An exposed β-strand edge poses a mixed chemical problem: a binder has to cover nonpolar side chains, pair with backbone groups and accommodate the charges around them. The site on this HMA domain-containing protein from Methylocystaceae was of that kind, a valine-rich strand bordered by a helix and by charged residues. It was examined through a ranked series of mutants of an 80-residue minibinder, each made from and compared with the parent, the best design up to that point. All structures and binding effects were computed and would need confirmation by experiment.

The target sequence was: MIVLDVSGMTCDGCSKSVQSALSARDPDAVVVVNRVARRVSADTTLTAEEAIAAIEAAGYDAQLAVTG

The starting binder sequence was: GPGGPMNLEQAEEVVMQYLKQMRAAMKQGDPERVEQMRRQAMDELQRRNPELARQYAEYIEQLYEKFKARAEAQRAAMNQ

The two are predicted to dock like this:
Amino acid sequence: MIVLDVSGMTCDGCSKSVQSALSARDPDAVVVVNRVARRVSADTTLTAEEAIAAIEAAGYDAQLAVTG
Amino acid sequence: GPGGPMNLEQAEEVVMQYLKQMRAAMKQGDPERVEQMRRQAMDELQRRNPELARQYAEYIEQLYEKFKARAEAQRAAMNQ
Repeated sequence: MIVLDVSGMTCDGCSKSVQSALSARDPDAVVVVNRVARRVSADTTLTAEEAIAAIEAAGYDAQLAVTG
Repeated sequence: GPGGPMNLEQAEEVVMQYLKQMRAAMKQGDPERVEQMRRQAMDELQRRNPELARQYAEYIEQLYEKFKARAEAQRAAMNQ
């Protein structure tokens, strides 16, 4: 499971955009977007690098969430 | 206090777990279980935090429709 900090999700449709970007790369991905916390959780076969690249290609900034 | 509505982090966990179970059912070619998991997810969210149920309803429904259709296709492929 990958947990990302994602910024730029300022609209109601942004969750769908992130979910679609990851699903295009992994059709079996399960993606939960928390816009308030600026957090994306994905259960996916993608690596963190691949997931970040997909989200950035969709127009958002993404990085691995900092624990603690 | 205790017994209040589910908070956002708890809702995330509940949604994630049910969606993973829907995906597992899809891969097993079991569209009826996909529907059962969708129903249980919505019932639990609605009971614990109706506002968050509304927030996640569209995404759960979209994945449900996708996973149900794929489960039906998987069942058809298993009959080959």

From the binder's first helix, Met16 and Leu19 rested on target Val30, while Glu12, Lys20, Arg23 and Lys27 formed salt bridges with the target's Arg39, Asp43 or Asp28. From its third helix, Tyr56, Tyr59 and Phe67 lay along the target's valine strand.

If E12D and M16Y were made together, binding would probably be compromised. In the first helix, Asp12 kept the glutamate's contacts, whereas Tyr16 exchanged target Ser41 for Asp43, and binder Lys20 lost its salt bridge to that aspartate. The rigid ring may have fitted less well than flexible methionine, although neither mutation was tested alone.

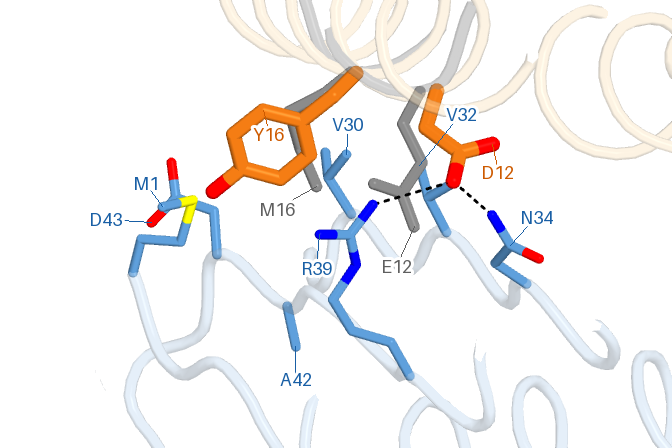
M16Y and E12D, with old side chains in gray, new ones in orange and target residues in blue, including Val30, Val32, Asn34, Arg39 and Asp43. Dashes in these pictures mark polar contacts in a single prediction; the description keeps to bonds found in a majority of the models.

By the model's reckoning, the E12L/K20D mutant was a weaker binder than the parent. Leu12 still lay against the target but could neither hydrogen-bond to its Asn34 nor pair with its Arg39, and Asp20 placed a negative charge beside target Asp43, where lysine had offered a positive one. Either electrostatic change could have contributed.

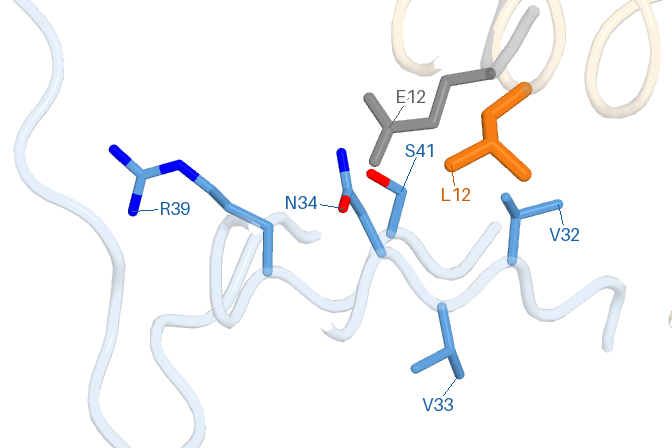
E12L beside target Val32, Val33, Asn34, Arg39 and Ser41.

The K66Y mutant was built from the starting design and was predicted to be much the stronger binder, so it became the parent. Lys66, in the third helix, had only grazed target Ser23 and Pro27, and Tyr66 made no persistent contact. The binder shifted, however: its Leu8 reached target Ala37 and Arg39, its Met16 reached target Ala42, and its Glu12 left target Val32 and Asn34. The benefit may have come from this repositioning, since contacts at position 66 did not explain it.

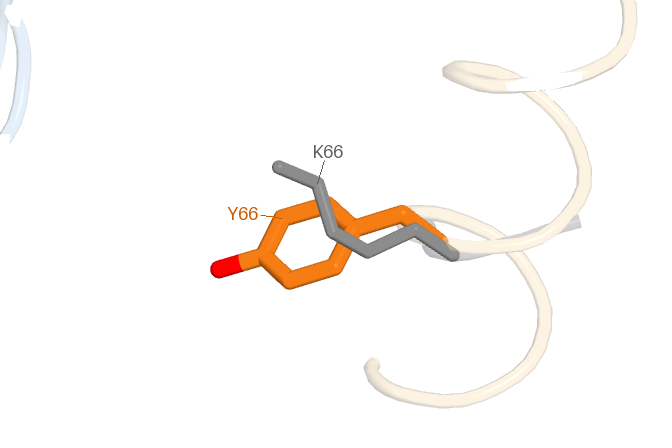
K66Y, with the old binder superimposed on the new pose and no target residue near enough to be drawn.

For L8H, predicted affinity was far lower than that of the new parent. Leucine, early in the first helix, had rested against target Ala37 and Arg39, whereas the more polar histidine merely brushed target Asn34. Binder Glu12 recovered its earlier contacts, but Lys20 lost its salt bridge to target Asp43, suggesting a disturbance that spread along the helix.

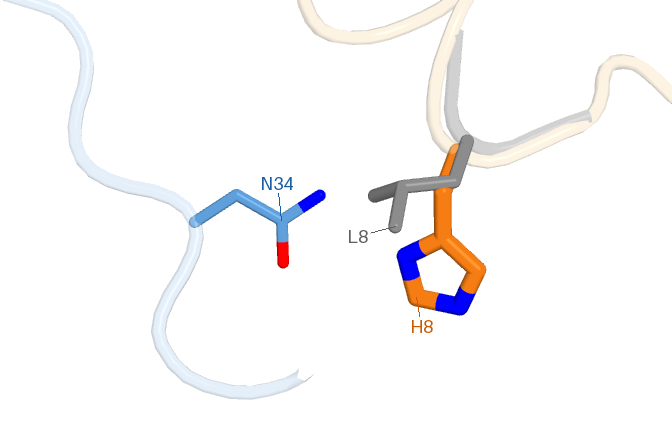
L8H near target Asn34, with the old binder superimposed on the new pose.

If L8E and Y59N were combined, binding would probably be about unchanged. Glu8 gave up the leucine's packing. In the third helix, Asn59 lost the broad contact of the tyrosine ring but hydrogen-bonded to the target backbone at Val33 as well as Val31. A gain at one position may have offset a loss at the other, and the pair was not carried forward.

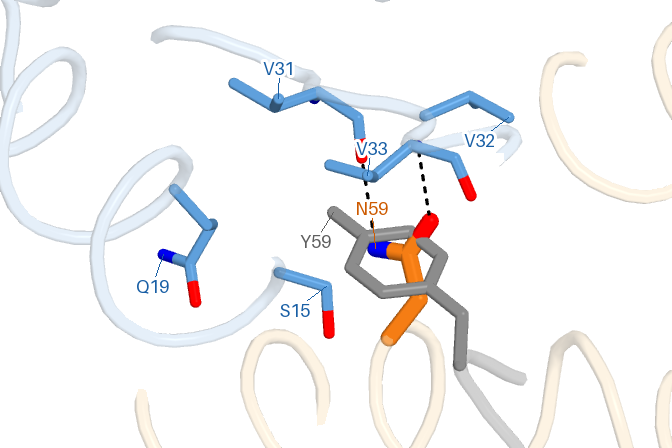
Y59N with target Ser15, Gln19 and Val31 to Val33.

The model rated V15W/R23K a far weaker binder than the parent. Both mutations lay in the first helix, where Trp15 touched target Val32 as valine had. Lys23 bonded to the target backbone at Pro27 and Ala29, abandoning the arginine's bond to the Asp28 backbone and its packing on Val30. The bulk of tryptophan, the loss of the guanidinium group or both may have been responsible.

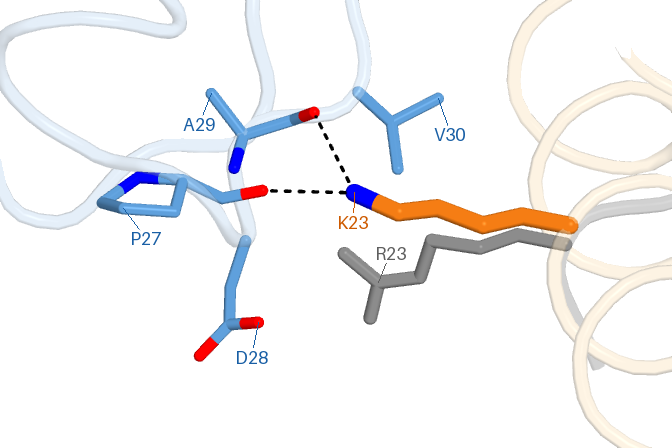
R23K with target Pro27, Asp28, Ala29 and Val30.

The E58N mutant, built from the same parent, was predicted to be neither stronger nor weaker and was set aside. Glu58 in the third helix had sat near the like charge of target Asp12, while the neutral asparagine had no lasting partner. That repulsion had apparently cost little.

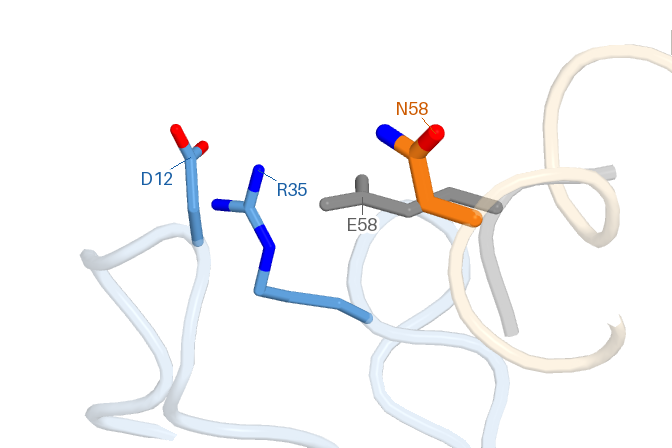
E58N with target Asp12 and Arg35.

With Y59L, computed affinity fell below the parent's. The binder's tyrosine had spanned target Ser15, Gln19 and Val31 to Val33, hydrogen-bonding to the Val31 backbone; leucine touched only Val32. Unlike the asparagine tried earlier, it offered the strand edge no polar group, which may explain why the lost packing went uncompensated.

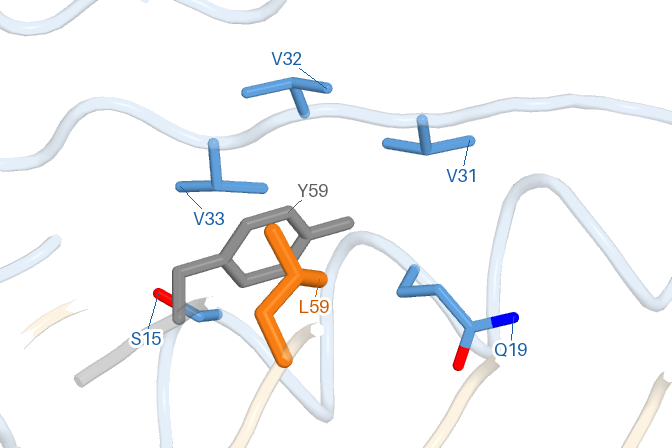
Y59L with target Ser15, Gln19 and Val31 to Val33.

Were L8Y introduced, binding would be expected to suffer. Tyr8 failed to hold the leucine's contacts with target Ala37 and Arg39, although binder Lys27 gained a salt bridge to target Asp28. Together with the histidine result, this suggested that an aromatic ring suited the position less well than a branched aliphatic chain.

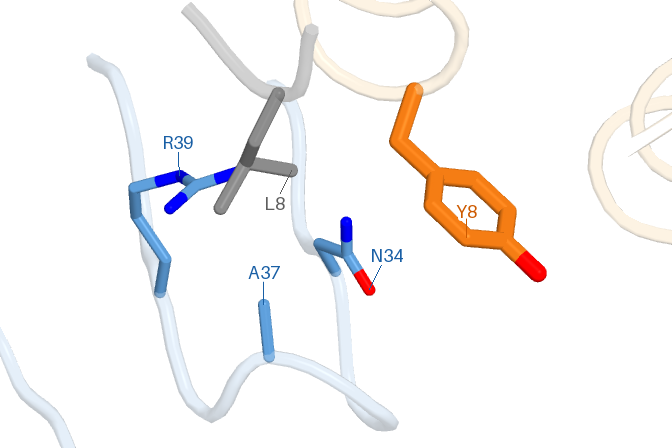
L8Y with target Asn34, Ala37 and Arg39.

According to the model, L19I/Q55L bound far more weakly than the parent. Leu19 in the first helix had covered target Val30, and Gln55 in the third had hydrogen-bonded to target Asn34 while leaning on Val36. The mutant could not be placed reliably on the target, so its contacts offered no way to apportion the loss.

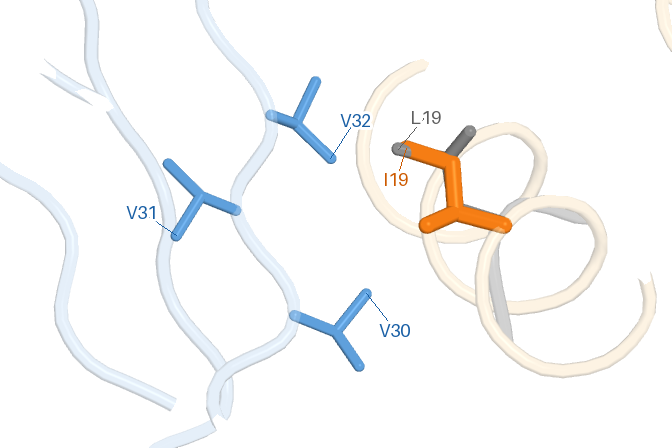
L19I with target Val30, Val31 and Val32.

Q55L alone was then built from the parent, and was predicted to be much the weaker binder. Leu55 kept neither the hydrogen bond to target Asn34 nor the contact with Val36, and binder Leu8 moved from target Ala37 and Arg39 to Asn34. The glutamine amide thus appeared to help position this end of the interface. Its removal could have sufficed for the preceding result, leaving the effect of L19I unresolved.

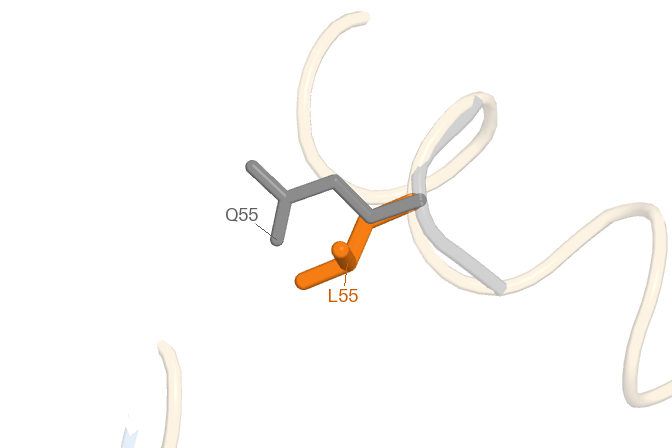
Q55L, with the old binder overlaid on the new pose and no target residue close enough to be shown.

For Q62V, modelled affinity was lower than the parent's. Gln62 in the third helix had only skimmed target Ser15 and Lys16, whereas valine settled against Lys16 and binder Leu63 reached target Gln19. The added contacts did not account for the loss. Possibly a β-branched, nonpolar residue was a poor match for a helical position facing polar side chains.

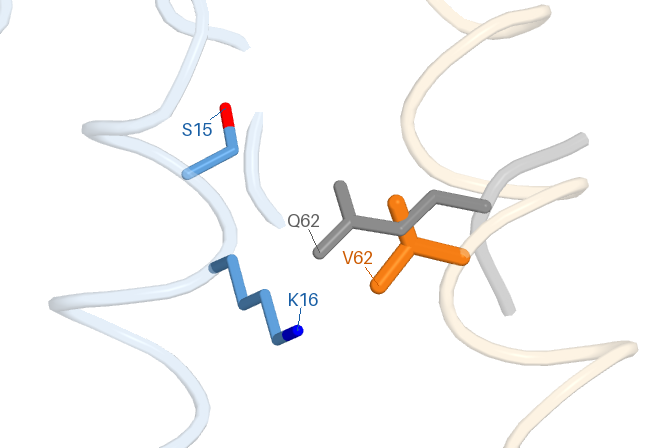
Q62V with target Ser15 and Lys16.

If E12M and E58D were made, binding would probably be weakened. Met12 lay across target Val32, Asn34 and Arg39 but forfeited the salt bridge to the arginine, while Asp58 withdrew from target Asp12 without finding another partner. As with the mutant containing E12L, the result was consistent with a preference for negative charge at binder position 12, though it did not isolate one.

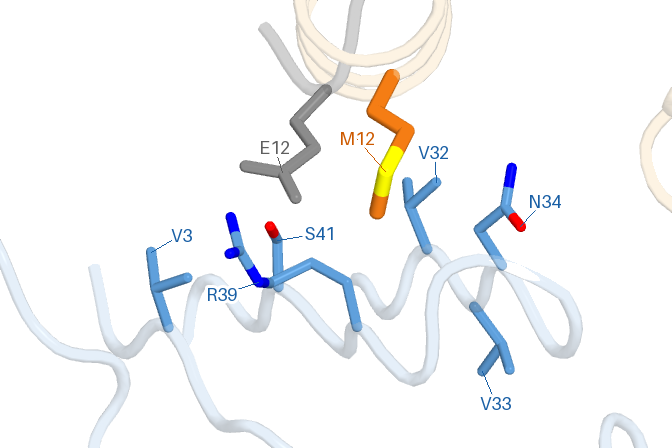
E12M among target residues including Val32, Asn34, Arg39 and Ser41.

By the model's estimate, Y56R was a far weaker binder than the parent. Tyr56 in the third helix had covered target Val32 and Asn34; arginine instead bonded to the backbone of target Val33, and binder Leu8 lost its hold on target Ala37 and Arg39. A backbone hydrogen bond seemed a poor substitute for aromatic packing here.

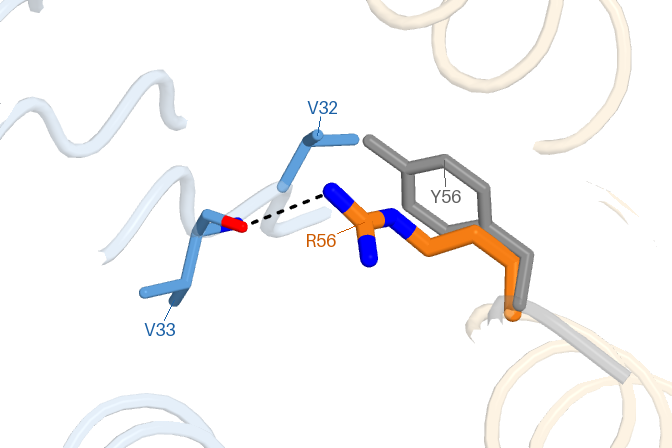
Y56R with target Val32 and Val33, the old binder superimposed on the new pose.

The E9Q/L19K mutant, altered twice in the first helix, was predicted to bind about as well as the parent and was not retained. Position 9 remained at the margin of the interface. Lys19 preserved the leucine's contact with target Val30 and added hydrogen bonds to target Gln19 and the Val31 backbone, but binder Tyr56 and Tyr59 each lost some packing on the strand. These changes may have cancelled.

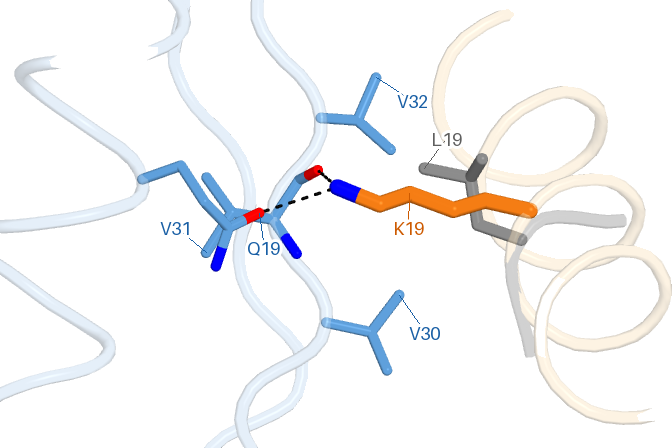
L19K with target Gln19 and Val30 to Val32.

With Y59S, predicted affinity was higher, and this mutant became the parent, carrying K66Y with it. Serine surrendered most of the ring's contacts and the bond to target Val31, instead sitting against target Val33 and hydrogen-bonding to its backbone. Binder Glu12 and Met16 both gained contact with target Ser41, although Lys20 lost its salt bridge. Considered alongside asparagine and leucine, the result suggested that a polar bond to the strand edge mattered more here than bulk.

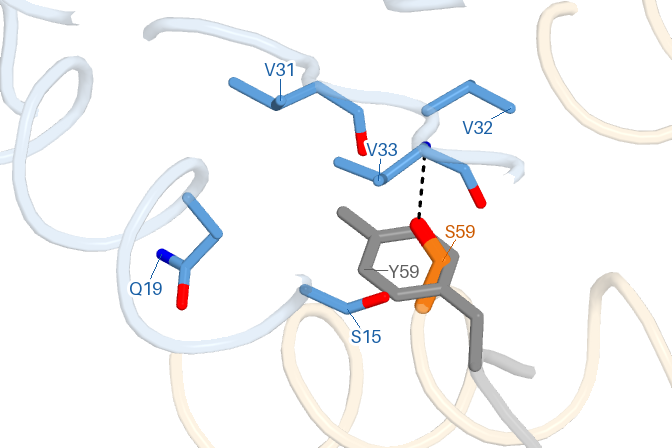
Y59S with target Ser15, Gln19 and Val31 to Val33.

If Q62D and L63M were added in the third helix, binding would probably be improved, and both were carried forward. Asp62 kept the glutamine's contact with target Lys16 and gained hydrogen bonds to its backbone and to target Ser15. Met63 touched target Gln19 and Val31 as leucine had. Nearby, binder Glu65 formed a salt bridge with target Lys16, and Glu58 reached target Arg35. The new polar network was a plausible cause, but the two mutations were not separated.

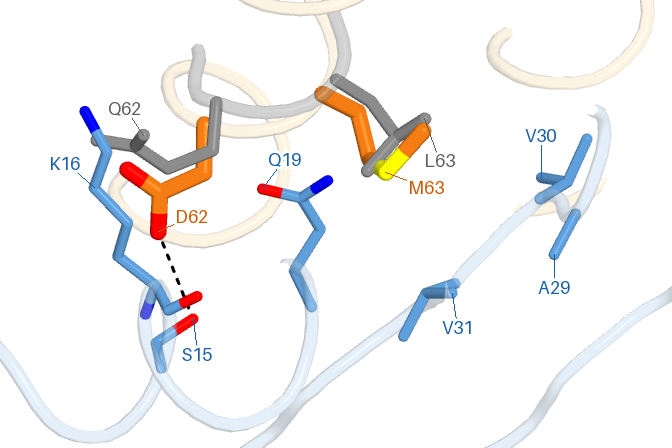
L63M and Q62D with target residues including Ser15, Lys16, Gln19 and Val31.

The model judged E65F as good a binder as this new parent, which was kept. Phe65 in the third helix lost the salt bridge to target Lys16 and made no stable contact in its place. That ion pair therefore seemed to contribute little, as is common when water competes for both charges.

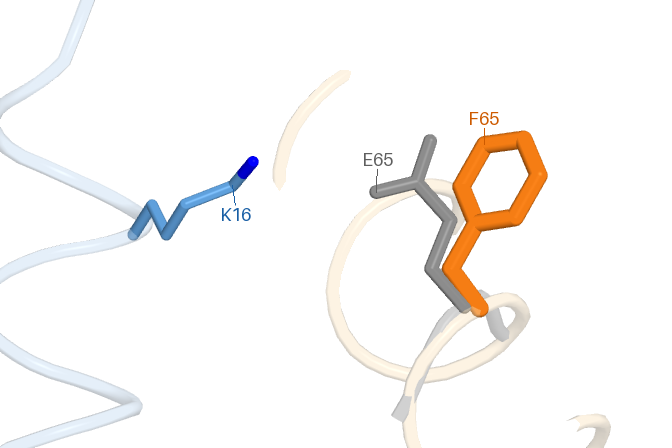
E65F with target Lys16.

The L19Y mutant was built from the same parent and was computed to be neither stronger nor weaker, so it was not adopted. Tyr19 extended the leucine's contact from target Val30 to Val31 and Val32, and binder Met63 also reached Val30. The position evidently had room for a larger side chain, but wider contact brought no predicted advantage.

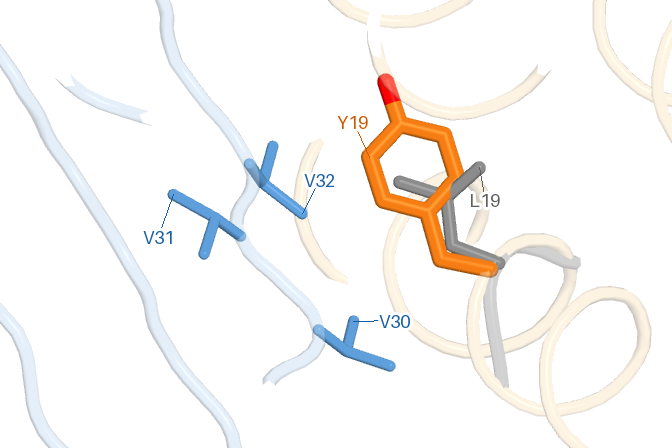
L19Y with target Val30, Val31 and Val32.

The best design overall combined Y59S, Q62D, L63M and K66Y. It was predicted to bind far better than the starting design, and its interface was modelled with confidence. In that model binder Tyr66 did engage the target, resting on Ser23 and Pro27 and hydrogen-bonding to the Pro27 backbone.

Its sequence was: GPGGPMNLEQAEEVVMQYLKQMRAAMKQGDPERVEQMRRQAMDELQRRNPELARQYAESIEDMYEYFKARAEAQRAAMNQ

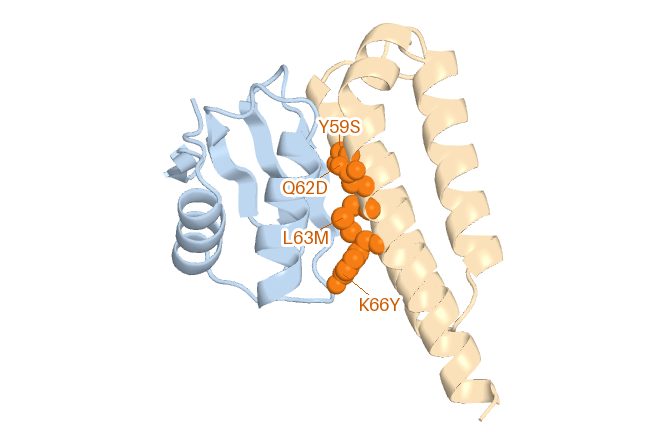
The whole final complex, with the target in pale blue, the binder in pale orange and side chains that differ from the start as orange spheres.

Taken together, the predictions favored a binder that covered the target's Val30 and Val32 with nonpolar or aromatic side chains, here Val15, Met16, Leu19, Tyr56 and Phe67, and placed polar groups precisely around them. Single mutations gave the clearest preferences on the binder: leucine over a ring at position 8, glutamine at 55 to bond with target Asn34, tyrosine over arginine at 56, a small hydroxyl side chain at 59 against the strand backbone, and tyrosine over lysine at 66. Paired mutations gave more tentative support to Glu12 opposite target Arg39, Lys20 and Arg23 near target Asp43 and Asp28, and Asp62 with Met63 facing the target's helix.

Binder positions 19, 58 and 65 tolerated some substitution without predicted gain. The predictions disfavored replacing polar side chains with aliphatic ones at 55, 59 and 62 and, less certainly, introducing bulky rings at 15 and 16 or an acid facing target Asp43. Added contact alone was a poor guide to predicted affinity, which appeared to depend more on matching each side chain to the chemistry opposite it.